Researcher: The target is the GlcG protein from Alphaproteobacteria, with this sequence: MVALATATQIAQTAFTEGEKHGVTVMSVVVTDAGGHIRLAMRSDSQGIFGVDTATGKARTALGFNRTSLHLSKIFTDPCAVAAITAATGGAFVPLGGGVVVQQDGVTVGAAAVSGGLPDVDEAIIVAAVEAAGLTVLR

The starting nanobody, numbered sequentially rather than by an antibody scheme, is: EVQLVESGGGLVQPGRSLTLSCAASGFNDGFIIDGWYRQAPGKQRELVAAIFQRSTYYADSVKGRFTISRDNAKNSIYLQMNSLRPEDTALYYCARFIFHEGKFISVWGQGTQVTVSS

Modeller: The structures and binding effects here, however believable, are computed rather than measured.

Researcher: What does I33Y, in the binder's CDR1, do?

Modeller: It ranks lower than the start. Neither design is placed on the target with any confidence, so contacts cannot explain the difference. The start remains the running best.

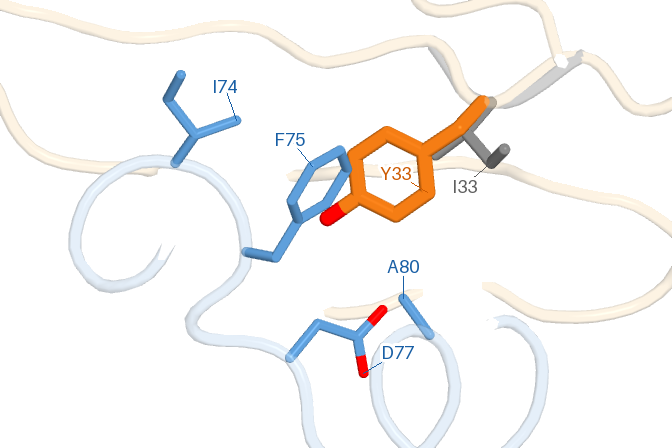
I33Y, with the old binder overlaid on the new pose: old side chain gray, new one orange, and target I74, F75, D77 and A80 blue. Dashes in these pictures mark polar contacts in a single prediction; the text follows the consensus of the predictions, so the two can differ.

Researcher: And S55L, in CDR2?

Modeller: Predicted binding is improved, and this variant becomes the running best. With serine the nanobody has no reliable placement, whereas with leucine it settles with L55 against target A87 and T88. A larger nonpolar side chain probably covers this stretch of helix in a way that small, polar serine cannot.

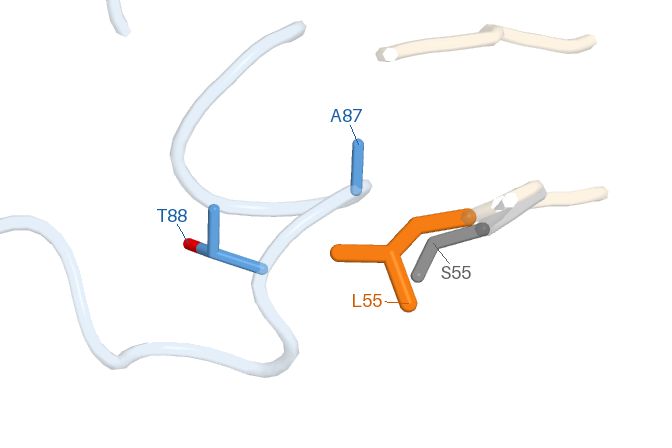
S55L beside target A87 and T88.

Researcher: How does F97N, in CDR3, fare?

Modeller: It scores far below the running best, so F97 stays. The phenyl ring lies over target C79, A80 and A83, and with asparagine the binding arrangement becomes uncertain. Those small, nonpolar side chains likely suit a broad hydrophobic cover much better than a short amide.

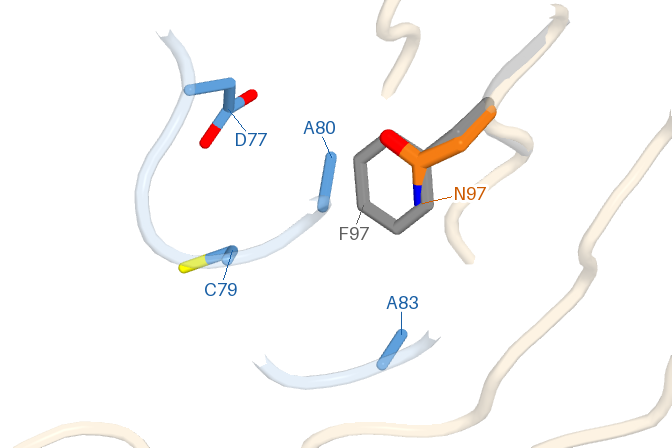
F97N overlaid on the earlier design's pose, with target D77, C79, A80 and A83.

Researcher: What happens with I33P, back in CDR1?

Modeller: That variant is much less likely to bind, by the model. In the running best, I33 rests on target A83 and I84; with proline, no dependable pose emerges. Proline has less reach and restricts the backbone, either of which could spoil the fit. I33 is kept.

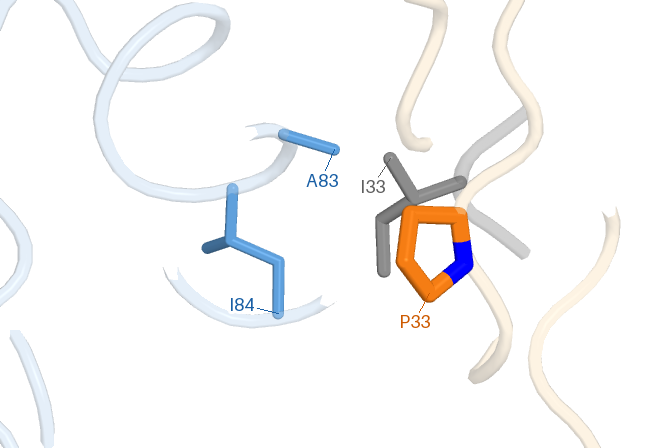
I33P with target A83 and I84.

Researcher: What about A50Y, in CDR2?

Modeller: Predicted binding is sharply reduced, and the change is dropped. Binder A50 sits against target A83, while the tyrosine variant cannot be placed reliably. Alanine meeting alanine suggests that the two surfaces come very close here, leaving little room for a ring.

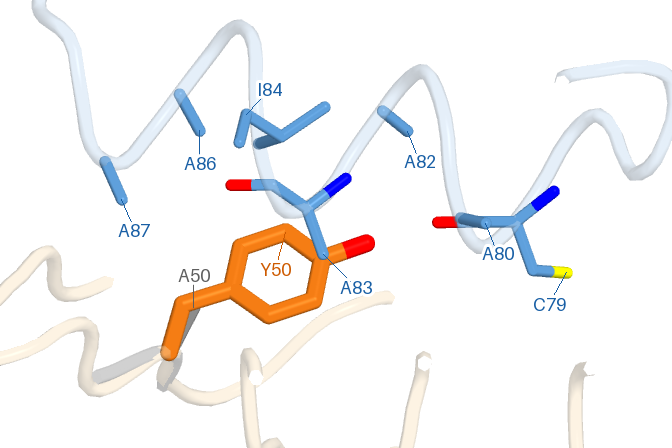
A50Y overlaid on the earlier design's pose, with target residues including A82, A83 and A86.

Researcher: How does F31I, in CDR1, compare?

Modeller: It ranks higher and joins L55 in the running best. Both phenylalanine and isoleucine lean on target F64, so this nonpolar contact does not require an aromatic partner. The branched side chain may fit more comfortably, but the contacts alone don't explain the gain.

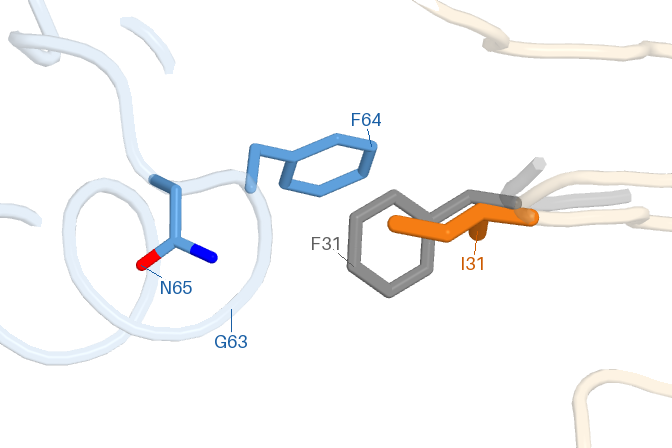
F31I near target G63, F64 and N65.

Researcher: What comes of G102N, in CDR3?

Modeller: Predicted binding is essentially unchanged. Glycine only grazes target R66 and I74, while asparagine hydrogen-bonds to target R66 and H70 and rests against the histidine. Polar groups must give up water to pair with each other, which may cancel the benefit. The running best keeps G102.

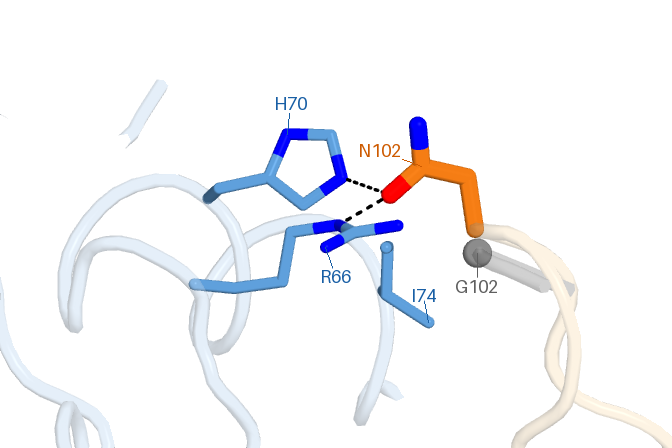
G102N with target R66, H70 and I74.

Researcher: And I33W, in CDR1?

Modeller: This ranks far lower, so isoleucine stays. Its fit against target A83 and I84 gives way to an uncertain placement of the whole nanobody. Since tyrosine and proline also score below isoleucine, the position seems to favor a medium-sized aliphatic side chain that leaves the backbone unaltered.

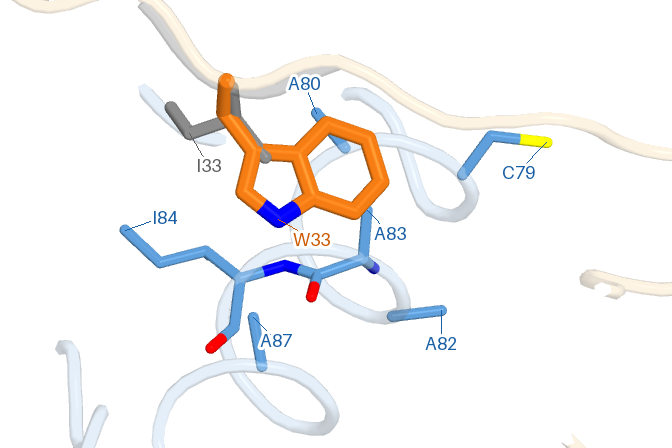
I33W overlaid on the earlier design's pose, with target residues including A80, A83 and I84.

Researcher: What does L55Y do in CDR2?

Modeller: It reduces predicted binding, and L55 is retained. Leucine covers target A87 and T88, but tyrosine merely brushes A87. Elsewhere, binder F104 loses its contact with target D77. Leucine outranks both serine and tyrosine, so shape and nonpolar character probably matter more here than sheer size.

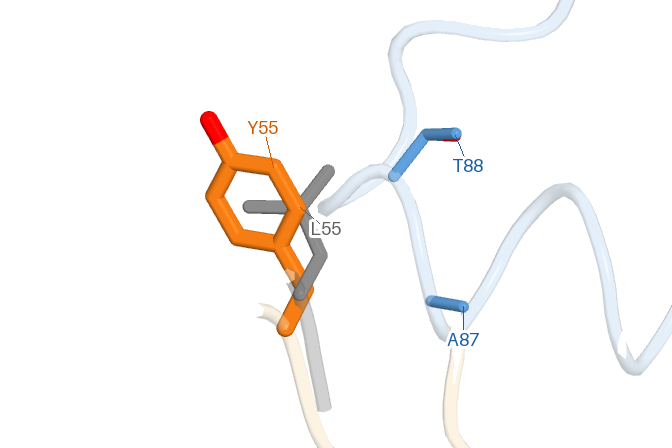
L55Y beside target A87 and T88.

Researcher: Suppose I31Y in CDR1 and G102D in CDR3 are made together?

Modeller: The pair scores above the running best, and both are carried forward. Y31 keeps isoleucine's contact with target F64 and adds a hydrogen bond to target N65. Where glycine hardly reaches the target, D102 forms a salt bridge with R66, and it both hydrogen-bonds to and rests on H70. Binder F52 also shifts from target T88 to F64.

Both changes make chemical sense: tyrosine offers a ring with a polar tip, and aspartate complements arginine's positive charge as neutral asparagine cannot. Neither appears alone, though, so the credit cannot be assigned.

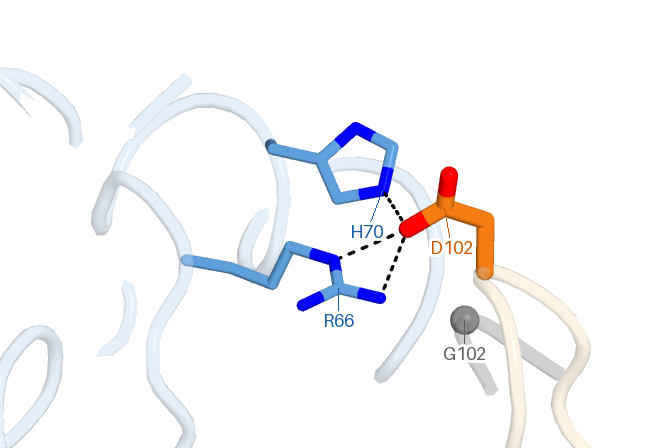
G102D with target R66 and H70.

Researcher: How does F52S, in CDR2, turn out?

Modeller: Predicted binding is greatly reduced, so F52 stays. Its ring spans target F64 and I84, whereas serine makes only glancing contact with target A87. Binder I33 picks up A87 too, but Y31 loses its hydrogen bond to target N65, A50 leaves target A83, and F97 leaves target C79. The ring seems to help seat the surrounding interface as well as supplying its own contacts.

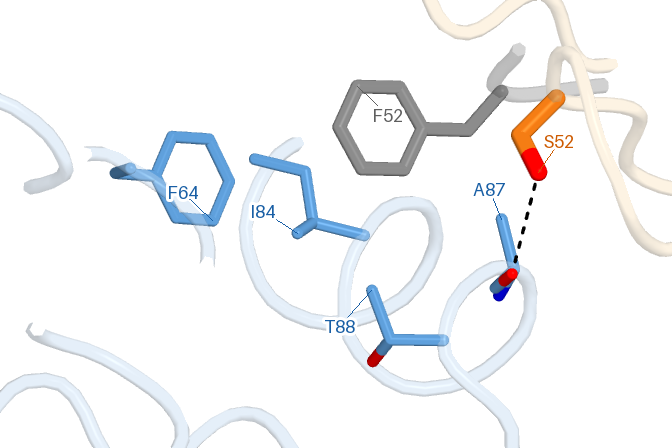
F52S among target F64, I84, A87 and T88.

Researcher: What about Y57L, also in CDR2?

Modeller: By the model, it is far less likely to bind, and the running best keeps Y57. Tyrosine lies against target A86, and the leucine variant has no trustworthy pose. A flat ring may cover that alanine in a way that shorter, branched leucine cannot.

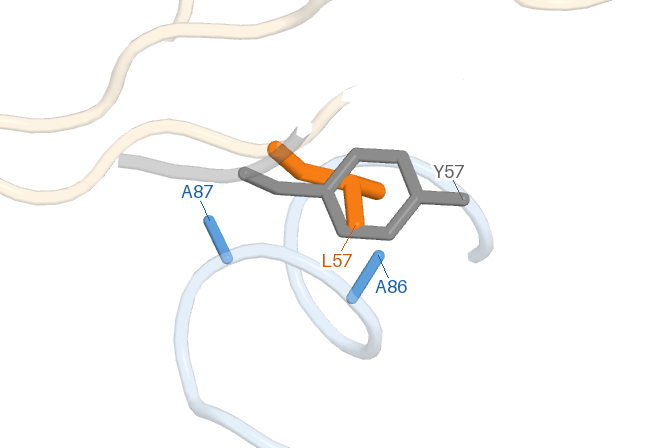
Y57L near target A86 and A87.

Researcher: What does A50Y do in the present running best?

Modeller: It scores far below it, so A50 remains. The close contact with target A83 is again replaced by an unreliable placement. The same result in two backgrounds supports the idea that this spot is too cramped for tyrosine.

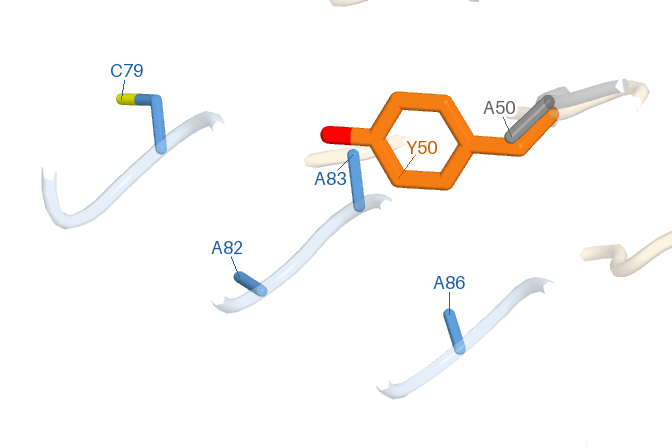
A50Y with target C79, A82, A83 and A86.

Researcher: And F104L, in CDR3?

Modeller: The variant ranks higher and becomes the running best. Phenylalanine touches target I74, F75, D77 and A80, while leucine keeps only F75. The lost contacts don't account for a gain. Perhaps the smaller side chain sits with less strain where the target's helices and connecting loop meet.

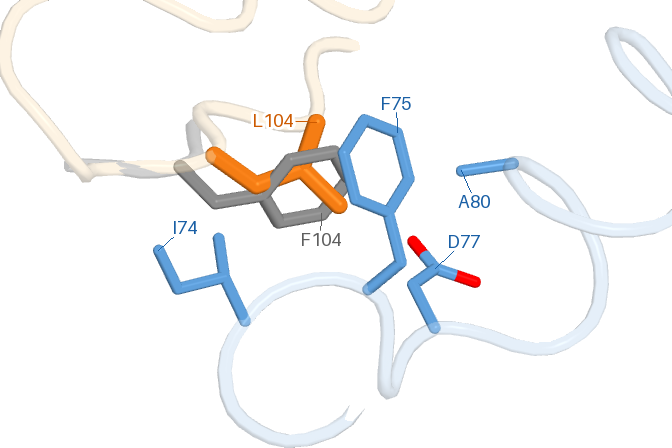
F104L with target I74, F75, D77 and A80.

Researcher: How does F99V, in the same loop, compare?

Modeller: It improves predicted binding and is carried forward. Valine keeps phenylalanine's contacts with target F64, R66 and F75 but gives up L71 and I74. Binder I33 now reaches target F64 and F75, and binder E101 gains a backbone hydrogen bond to R66. Meanwhile, binder L55 loses target A87, and binder D102 loses its salt bridge. Removing bulk may let the nanobody settle closer around the target's two phenylalanines, outweighing those losses.

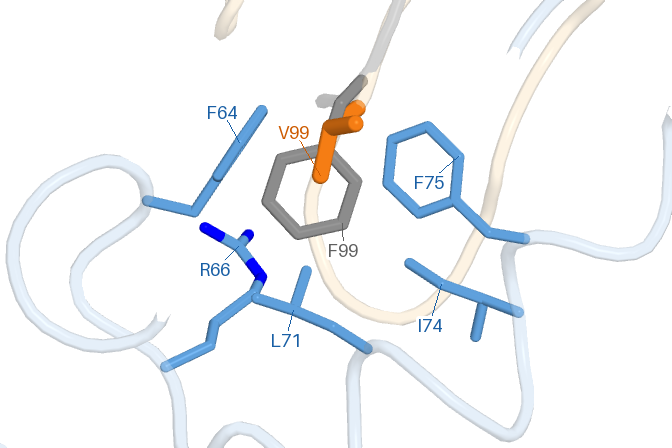
F99V among target F64, R66, L71, I74 and F75.

Researcher: What is the effect of E101Q, in CDR3?

Modeller: It ranks about level with the running best, which keeps E101. Either residue makes the backbone hydrogen bond to target R66, a contact that needs no side-chain charge. Binder D102 regains its salt bridge with R66 but loses its hydrogen bond to target H70, and binder V99 comes away from R66. These shifts may roughly cancel.

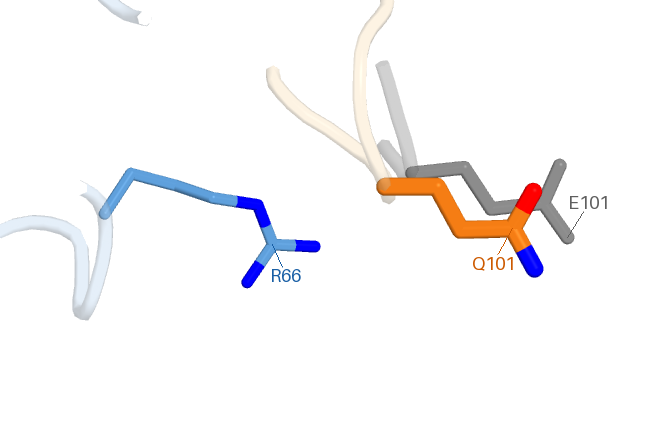
E101Q beside target R66.

Researcher: And Y57F, in CDR2?

Modeller: Predicted binding is about the same, and Y57 stays. Both rings lie on target A86. Given the steep fall with leucine, the aromatic ring appears to be what matters, and the hydroxyl seems dispensable.

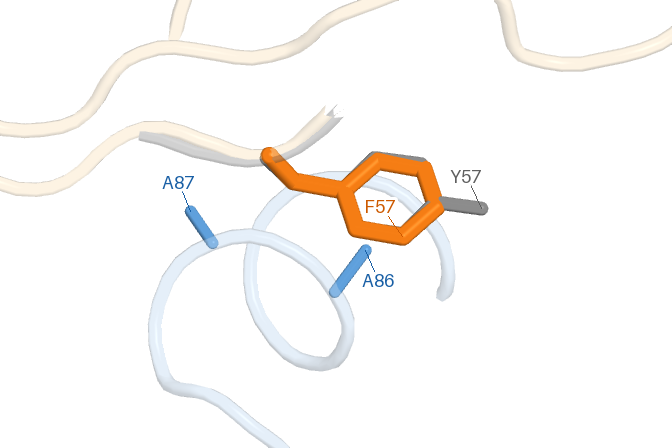
Y57F near target A86 and A87.

Researcher: Which design ranks highest overall?

Modeller: The one carrying F31Y, S55L, F99V, G102D and F104L. It scores far above the start, and its interface is predicted with confidence. Its sequence is: EVQLVESGGGLVQPGRSLTLSCAASGFNDGYIIDGWYRQAPGKQRELVAAIFQRLTYYADSVKGRFTISRDNAKNSIYLQMNSLRPEDTALYYCARFIVHEDKLISVWGQGTQVTVSS

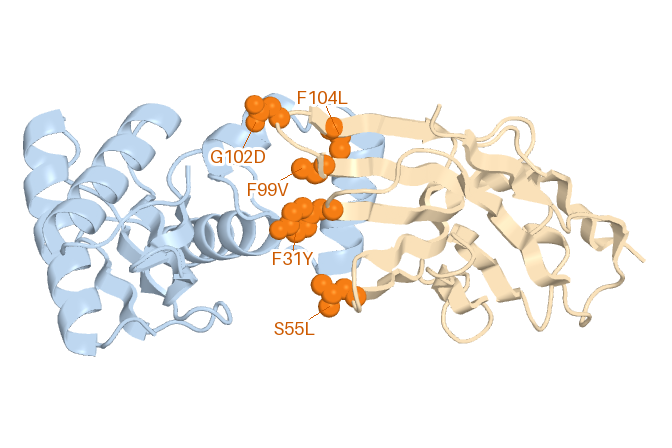
The whole final complex, with the target pale blue, the binder pale orange, and side chains that differ from the start as orange spheres.

Researcher: So what does this target want from a binder?

Modeller: The predictions favor a closely fitted, nonpolar cover for the alanine-rich target helix from C79 to T88. On the binder, that means aromatic rings at 97, over target C79, A80 and A83; at 52, between target F64 and I84; and at 57, on target A86. Alongside them, the preferred residues are a small alanine at 50, isoleucine at 33, and leucine at 55, against target T88. The binder's framework residues Y37 and W108 also meet target C79, though no variant tests them.

Near target F75, the predictions prefer compact aliphatic side chains, with binder V99 and L104 each outranking phenylalanine. Polar contacts complete the site: binder Y31 to target N65, E101 through a backbone bond to target R66, D102 to target H70, and S106 to target D77. Their separate worth is uncertain, since Y31 and D102 arrive together and S106 is never varied.

The predictions argue against bulky rings at binder positions 33, 50 and 55, proline at 33, small polar residues at 52 and 97, and leucine at 57. Extra contacts do not by themselves improve predicted binding; what seems to count is a side chain whose size and shape match the space the target leaves.